Interviewer: The target is an IS110 family transposase from Gammaproteobacteria, possibly a single domain of it.

Target sequence: MKHSIRCGIDIAKLVFQIHGVNANSGETTMVKKLARGEMLRYFANKPPMLIGIEACGGAHYWARELTKLGHTVKLMTPQYVTPYRRGGKNDANDAEAICEALA

Starting minibinder: QVIYEYEISDLDKAIVKKIRERLRGTRAETATLEVDGYKVDARRISENIFKVTYEKDGYIYEFNVVVDDDKIDPPYRKRVRKAPQ

Predicted structure:
Amino acid sequence: MKHSIRCGIDIAKLVFQIHGVNANSGETTMVKKLARGEMLRYFANKPPMLIGIEACGGAHYWARELTKLGHTVKLMTPQYVTPYRRGGKNDANDAEAICEALA
Amino acid sequence: QVIYEYEISDLDKAIVKKIRERLRGTRAETATLEVDGYKVDARRISENIFKVTYEKDGYIYEFNVVVDDDKIDPPYRKRVRKAPQ
Repeated sequence: MKHSIRCGIDIAKLVFQIHGVNANSGETTMVKKLARGEMLRYFANKPPMLIGIEACGGAHYWARELTKLGHTVKLMTPQYVTPYRRGGKNDANDAEAICEALA
Repeated sequence: QVIYEYEISDLDKAIVKKIRERLRGTRAETATLEVDGYKVDARRISENIFKVTYEKDGYIYEFNVVVDDDKIDPPYRKRVRKAPQ
């Protein structure tokens, strides 16, 4: 299934970082910070997306729940994400790197 | 054919309200409700999430309801497909 949106989610922090792009143009369409309790509500009725999550503690739970909501979730090893990290450390850069690694 | 819509209707809002009212805190796996004259089927897909389905004007509408919540975040997507004859 083709997805109009490609989304990276960083769950390694206290606040979850969301970075979404138009899958064809690469234009950023979503930049969001979510508390843990807001995650399922946010994604519950979004159009089906391709979602990347770096494999870490808790990632499988989110992969299962987001898949139940109709999204396609890829768990990615940290070594595949690291080359896409740029510049200084911040939460937005991590989610963006995951999003780029999906492509 | 599946058609996605982002605009939530007044009927959809009433369905969300009634689903939350009836199913929050329950262990029900399924439920059938009537909302504004429409039959609404609900099936549990996660601890606090039900997938709801109803038929209106020859189309089947489907969306998710988070019952442990009192907000409706726009846009609230629903799936639309033509009902079988």

Designer: The structures and changes in binding described here are all computed, not measured.

Interviewer: The binder's strand residue Ile45 grazes target Lys68 and Leu69. Its strand residue Asn64 hydrogen-bonds with target Ala44 and Asn45 and rests against Leu69, while its loop residue Asp69 forms a salt bridge with target Arg41. Is p.Ile45Glu with p.Asn64His and p.Asp69Trp deleterious to binding?

Designer: Yes, severely, by prediction. No reliable complex emerges. Losing a charge pair and disturbing hydrogen bonds could both contribute.

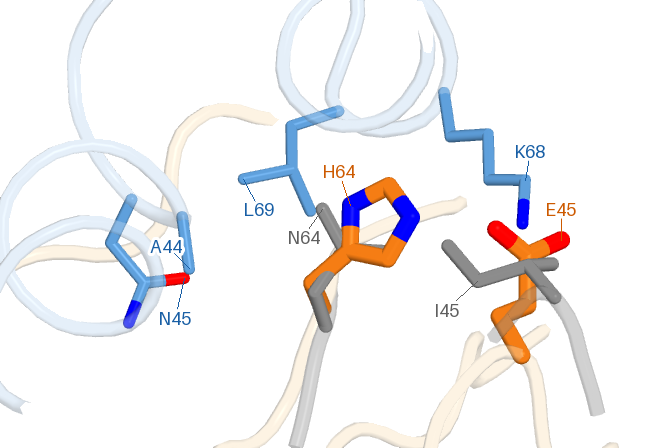
Swaps p.Asn64His and p.Ile45Glu near target Ala44, Asn45, Lys68 and Leu69, with old side chains gray, new ones orange and target residues blue. The close-ups each come from a single predicted structure, whose polar contacts are dashed; the discussion ignores those that don't recur across predictions.

Interviewer: Binder Tyr6, in a loop, lies against target Pro47, and binder Val66, in a strand, brushes target Arg41 and Ala44. Does p.Tyr6Ala with p.Val66Glu raise, lower or preserve binding?

Designer: It lowers predicted binding, and the placement becomes uncertain. Both swaps remove nonpolar surface, which may explain it.

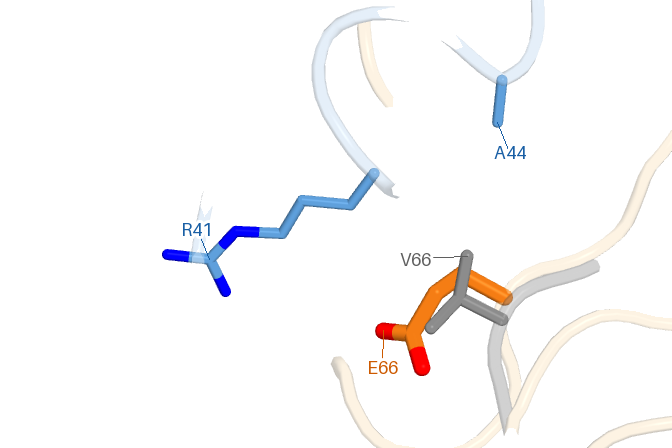
Swap p.Val66Glu near target Arg41 and Ala44.

Interviewer: In a binder loop, Tyr76 touches and hydrogen-bonds to target Asn45, while Arg77 bonds to it backbone to backbone. What do p.Tyr76Ile and p.Arg77His do to affinity?

Designer: Predicted affinity holds steady, so the start remains the running best. Ile76 hardly reaches Asn45, but His77 bonds to its backbone and meets target Lys46 and Pro47. Target Arg41 trades binder Asp69 for Asp68. Gains and losses may cancel.

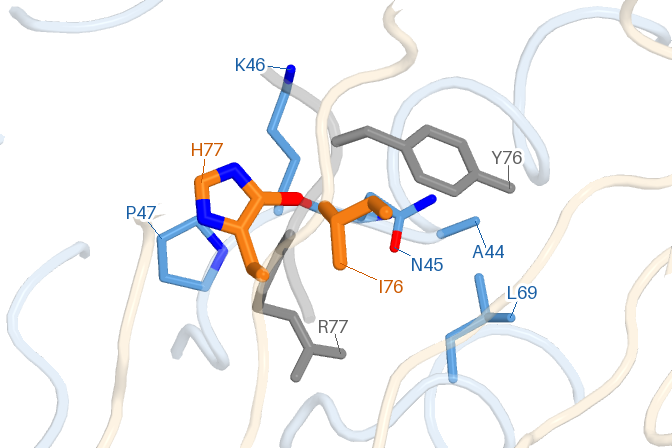
Swaps p.Arg77His and p.Tyr76Ile near target Asn45, Lys46 and Pro47.

Interviewer: Do p.Tyr6Met, p.Ile45Glu and p.Arg77Thr, at the binder's contacts with target Pro47, Lys68/Leu69 and Asn45 respectively, hurt binding?

Designer: Yes, the model says they do. Met6 only skims Pro47, and Glu45 skims Lys68 but leaves Leu69. Thr77 keeps the backbone bond and adds contacts with Asn45 and Pro47, apparently too little to compensate.

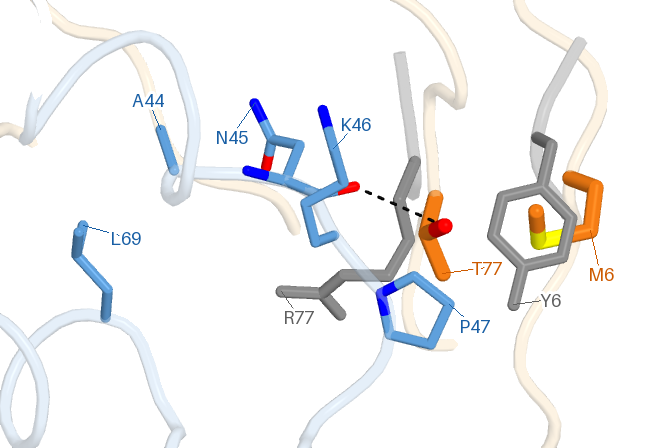
Swaps p.Arg77Thr and p.Tyr6Met near target Asn45, Lys46 and Pro47.

Interviewer: Binder Ile45 and Asn64 both border target Leu69. Is p.Ile45Tyr with p.Asn64Val deleterious?

Designer: Yes, predicted binding falls sharply, with no dependable arrangement. Valine lacks the amide that bonds to target Ala44's backbone, though the bulkier tyrosine may also matter.

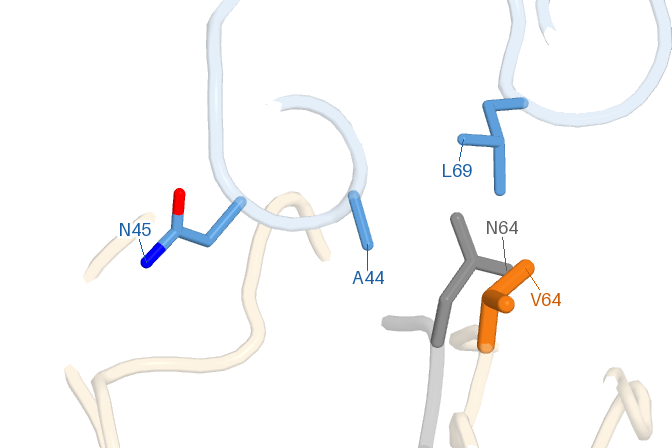
Swap p.Asn64Val near target Ala44, Asn45 and Leu69.

Interviewer: Take those two binder positions and Tyr76, a partner of target Asn45. Do p.Ile45Gln, p.Asn64Tyr and p.Tyr76Lys raise, lower or preserve binding?

Designer: They lower it greatly in the prediction. Without a trustworthy structure, the contacts cannot say why.

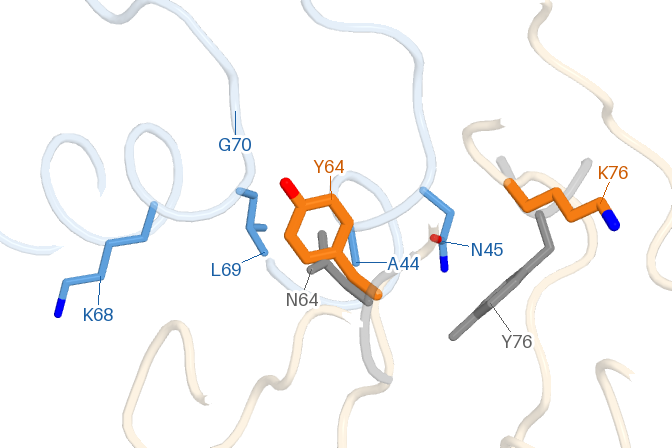
Swaps p.Asn64Tyr and p.Tyr76Lys near target Ala44, Asn45, Lys68 and Leu69.

Interviewer: What do p.Asn64Tyr and p.Tyr76Asn, replacing the binder's hydrogen-bond partners for target Ala44 and Asn45, do to affinity?

Designer: They lower predicted affinity. Tyr64 still touches target Leu69 but bonds to Lys68's backbone instead of Ala44's, and Asn76 scarcely meets Asn45. Binder Asp68 gains a salt bridge to target Arg41, yet the loosened hold around Ala44 and Asn45 seems to count for more.

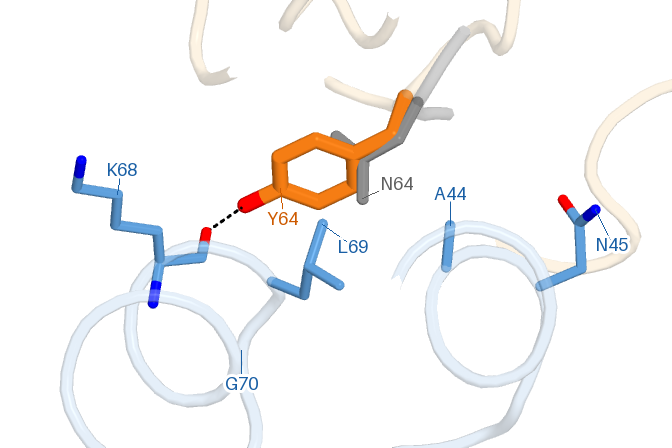
Swap p.Asn64Tyr near target Ala44, Asn45, Lys68 and Leu69.

Interviewer: Binder Ile49, in a strand, nestles against the target's helical Leu40 and Leu69, while binder Tyr6 covers target Pro47. Does p.Tyr6Trp with p.Ile49Thr hurt binding?

Designer: Yes, it is predicted to. Trp6 finds no lasting contact, although binder Arg77 now reaches Pro47. Thr49 keeps Leu69 but loses Leu40, plausibly because it is too small and polar to span the leucines.

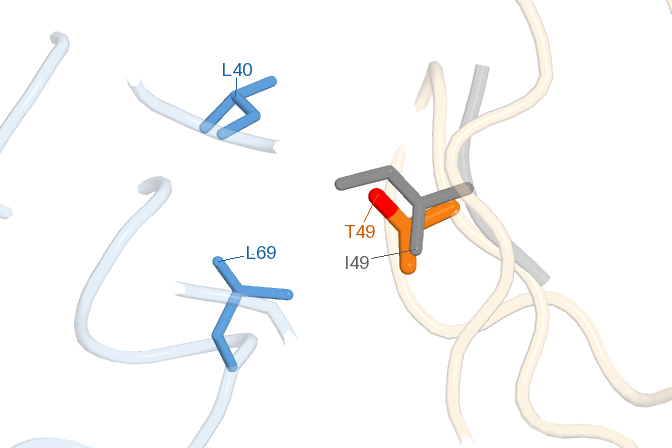
Swap p.Ile49Thr near target Leu40 and Leu69.

Interviewer: Binder Asn64 and Arg77 hydrogen-bond along target Ala44 and Asn45. Is p.Asn64Trp with p.Arg77Gln deleterious?

Designer: Yes, computed binding drops and the docking is unresolved. Tryptophan may be a poor fit where a compact amide sat, but it is not tested alone.

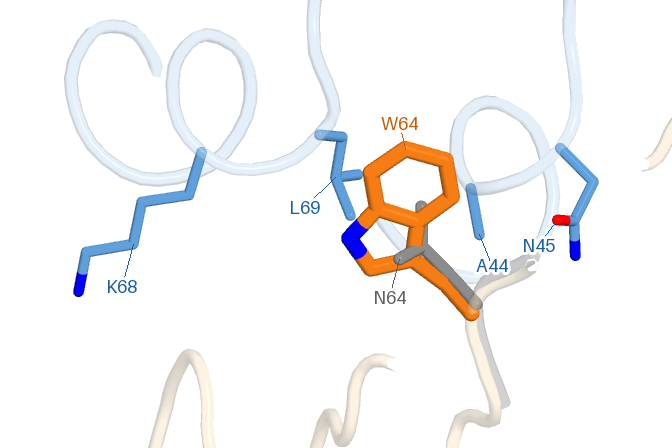
Swap p.Asn64Trp near target Ala44, Asn45, Lys68 and Leu69.

Interviewer: On the binder's strands, Tyr4 leans on target Pro48 and Ser46 hydrogen-bonds to target Glu65. Does p.Tyr4Phe with p.Ser46Lys raise, lower or preserve binding?

Designer: It lowers predicted binding heavily, leaving no convincing complex. Lysine complements glutamate in charge but may be too long for serine's place. The lost tyrosine hydroxyl could matter too.

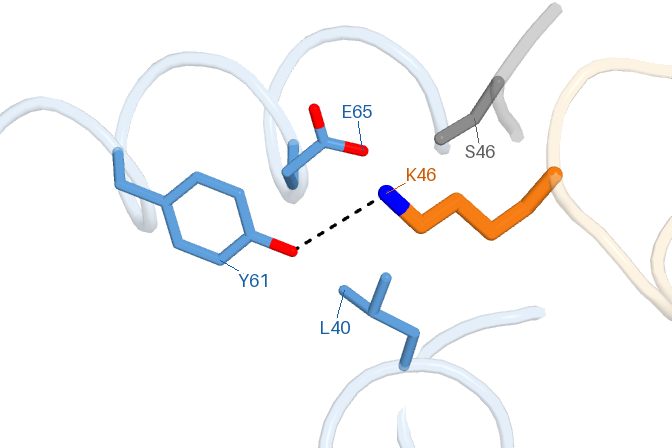
Swap p.Ser46Lys near target Leu40, Tyr61 and Glu65.

Interviewer: Binder Ile45 sits by target Lys68 and Leu69, and binder Asp69 pairs with target Arg41. What do p.Ile45Glu and p.Asp69Glu do to affinity?

Designer: Predicted affinity plunges, and the binder has no settled position. Since Glu69 keeps its charge, suspicion falls on Glu45, which also appears in earlier weakened mutants.

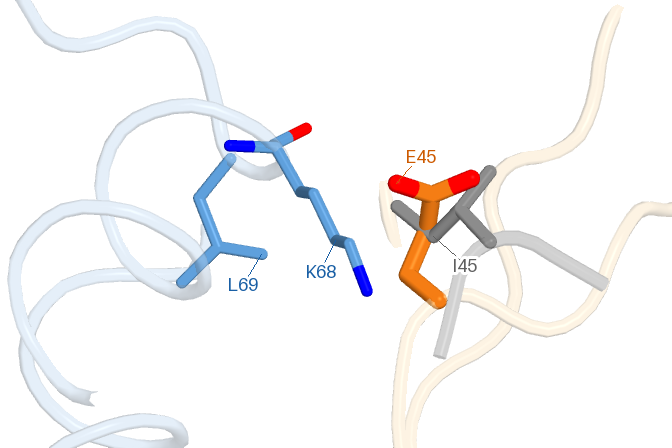
Swap p.Ile45Glu near target Lys68 and Leu69.

Interviewer: Do p.Tyr6Ile and p.Asp69Tyr, at the binder's contacts with target Pro47 and Arg41, hurt binding?

Designer: No, predicted binding is essentially unchanged, and the start stays the running best. The binder shifts, Ile6 loses Pro47, and Tyr69 lies against Arg41 without a salt bridge. Binder Lys71 is no longer close to Arg41, so reduced repulsion may offset the losses.

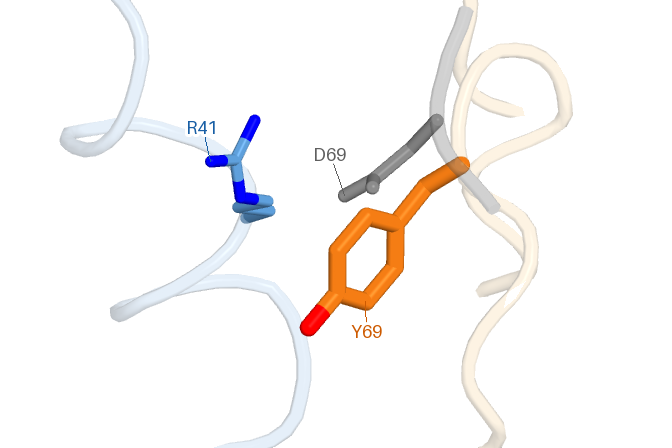
Swap p.Asp69Tyr near target Arg41.

Interviewer: Binder Ile45 skims target Leu69, Asn64 bonds to target Ala44, and Tyr76 to target Asn45. Is combining p.Ile45Glu, p.Asn64Leu and p.Tyr76Ser deleterious?

Designer: Yes, strongly so in the model, which yields no credible complex. Leucine approximates asparagine's size but its side chain cannot hydrogen-bond; the other swaps may share the blame.

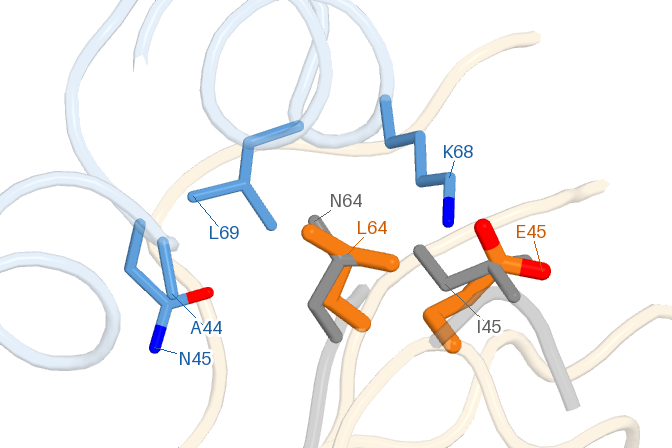
Swaps p.Asn64Leu and p.Ile45Glu near target Ala44, Asn45, Lys68 and Leu69.

Interviewer: Binder Ile49 spans target Leu40 and Leu69, and binder Arg77 holds target Asn45's backbone. Does p.Ile49Arg with p.Arg77Tyr raise, lower or preserve binding?

Designer: It lowers predicted binding drastically, with no secure placement. Burying a charge against leucines is the likelier problem, though that is an inference.

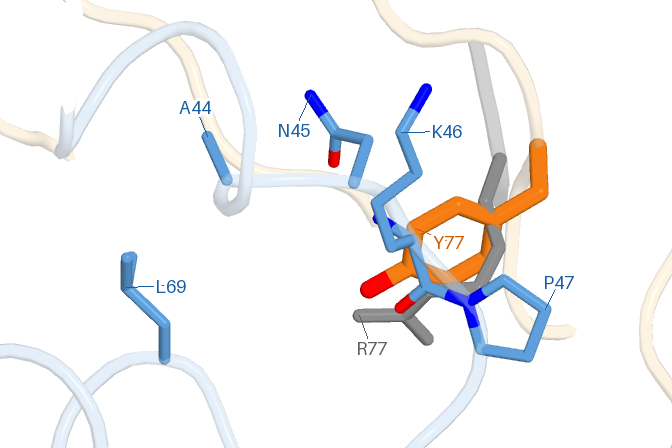
Swap p.Arg77Tyr, laid onto the earlier design's pose, near target Asn45, Lys46 and Pro47.

Interviewer: The binder's loop residue Pro75 lightly touches target Asn45 and Lys46, near Arg77's backbone bond. What do p.Pro75Glu and p.Arg77Met do to affinity?

Designer: They raise predicted affinity, and this mutant becomes the running best. Met77 keeps the bond and settles against target Lys46 and Pro47. Glu75 brushes target Tyr42, Asn45 and Lys46, and binder Asp73 gains a salt bridge to Lys46. A more negative loop with a nonpolar side chain probably suits this lysine and proline.

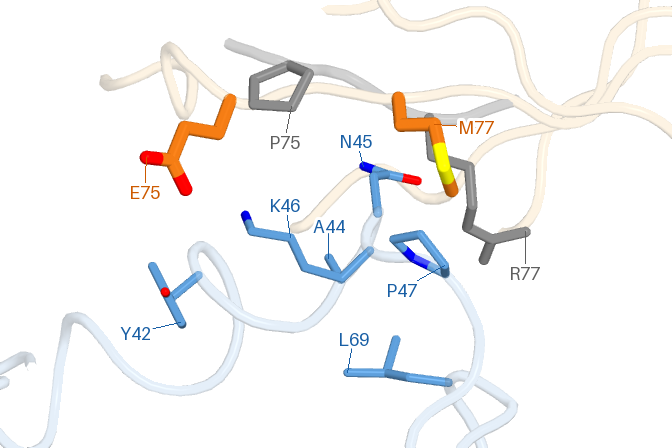
Swaps p.Arg77Met and p.Pro75Glu near target Tyr42, Asn45, Lys46 and Pro47.

Interviewer: That Met77 rests on target Lys46 and Pro47, while the binder's Ile3, in a strand, and Arg22, in a helix, have no persistent target contact. Do p.Ile3Arg, p.Arg22Glu and p.Met77Trp hurt binding?

Designer: No, they are predicted to help, and all join the running best. Trp77 keeps methionine's contacts, perhaps covering the proline better with its broad ring. Arg3 and Glu22 still make no lasting contact, so the credit cannot be assigned.

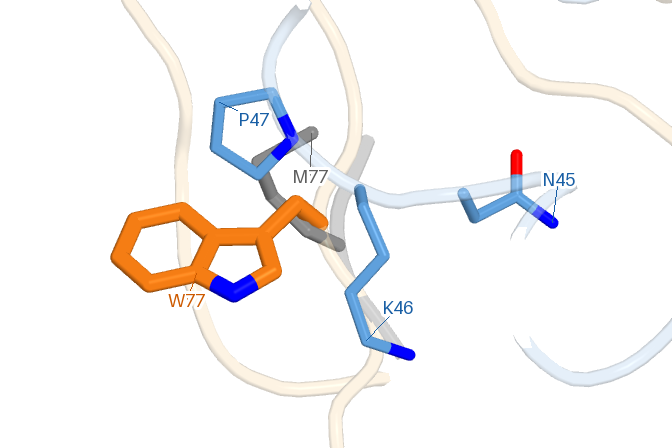
Swap p.Met77Trp near target Asn45, Lys46 and Pro47.

Interviewer: In that mutant, the binder's strand residue Lys39 has no regular target partner, and its Tyr76 lies against target Asn45. Is p.Lys39Glu with p.Tyr76Met deleterious?

Designer: No, it is predicted to be advantageous, and both are kept. Met76 maintains the Asn45 contact, and Glu39 has no partner either. Binder Glu75 gains a salt bridge to target Lys32, while binder Asp69 and Asp73 lose packing against target Arg41 and Tyr42 respectively. The new bridge may explain the gain, but neither swap is isolated.

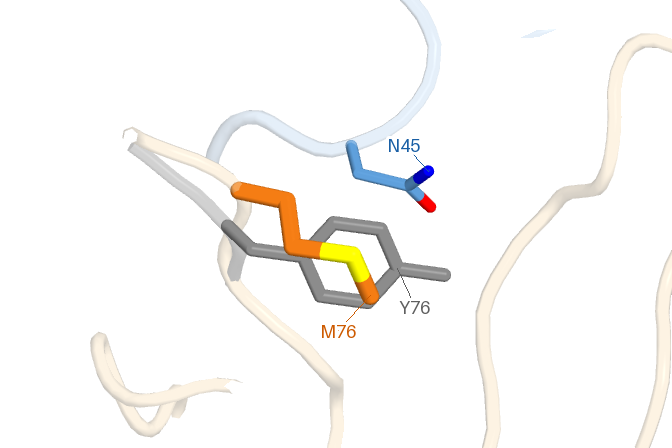
Swap p.Tyr76Met near target Asn45.

Interviewer: Which design comes out best overall?

Designer: That one, carrying p.Ile3Arg, p.Arg22Glu, p.Lys39Glu, p.Pro75Glu, p.Tyr76Met and p.Arg77Trp. Its predicted binding is far better than the start's, and its interface is modelled with confidence.

Final sequence: QVRYEYEISDLDKAIVKKIREELRGTRAETATLEVDGYEVDARRISENIFKVTYEKDGYIYEFNVVVDDDKIDPEMWKRVRKAPQ

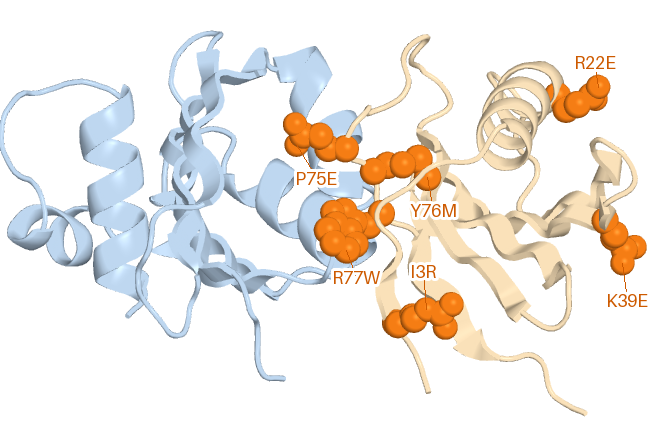
The whole final complex, with the target pale blue, the binder pale orange and side chains that differ from the start as orange spheres.

Interviewer: What does this target want from a binder?

Designer: The predictions favor nonpolar side chains against its leucines: binder Ile49 on target Leu40 and Leu69, Val66 on Leu40, and Ile45 left in place. They favor small polar partners nearby, with binder Asn64 bonding to target Ala44's backbone and Ser46 to target Glu65.

Along the target's loop, they favor binder Tyr4 over Pro47 and Pro48, Met76 against Asn45, and a large nonpolar residue at binder position 77, best tryptophan, that covers Lys46 and Pro47 while keeping the backbone bond to Asn45. Acidic binder residues meet the target's positive charges: Asp69 with Arg41, Asp73 with Lys46, and Glu75 with Lys32, although the first seems replaceable.

They disfavor replacing binder Asn64 or Ile45, putting polar or charged groups at 49 or 66, and placing lysine at 46. Every mutant combines swaps, so these preferences are inferences rather than isolated effects.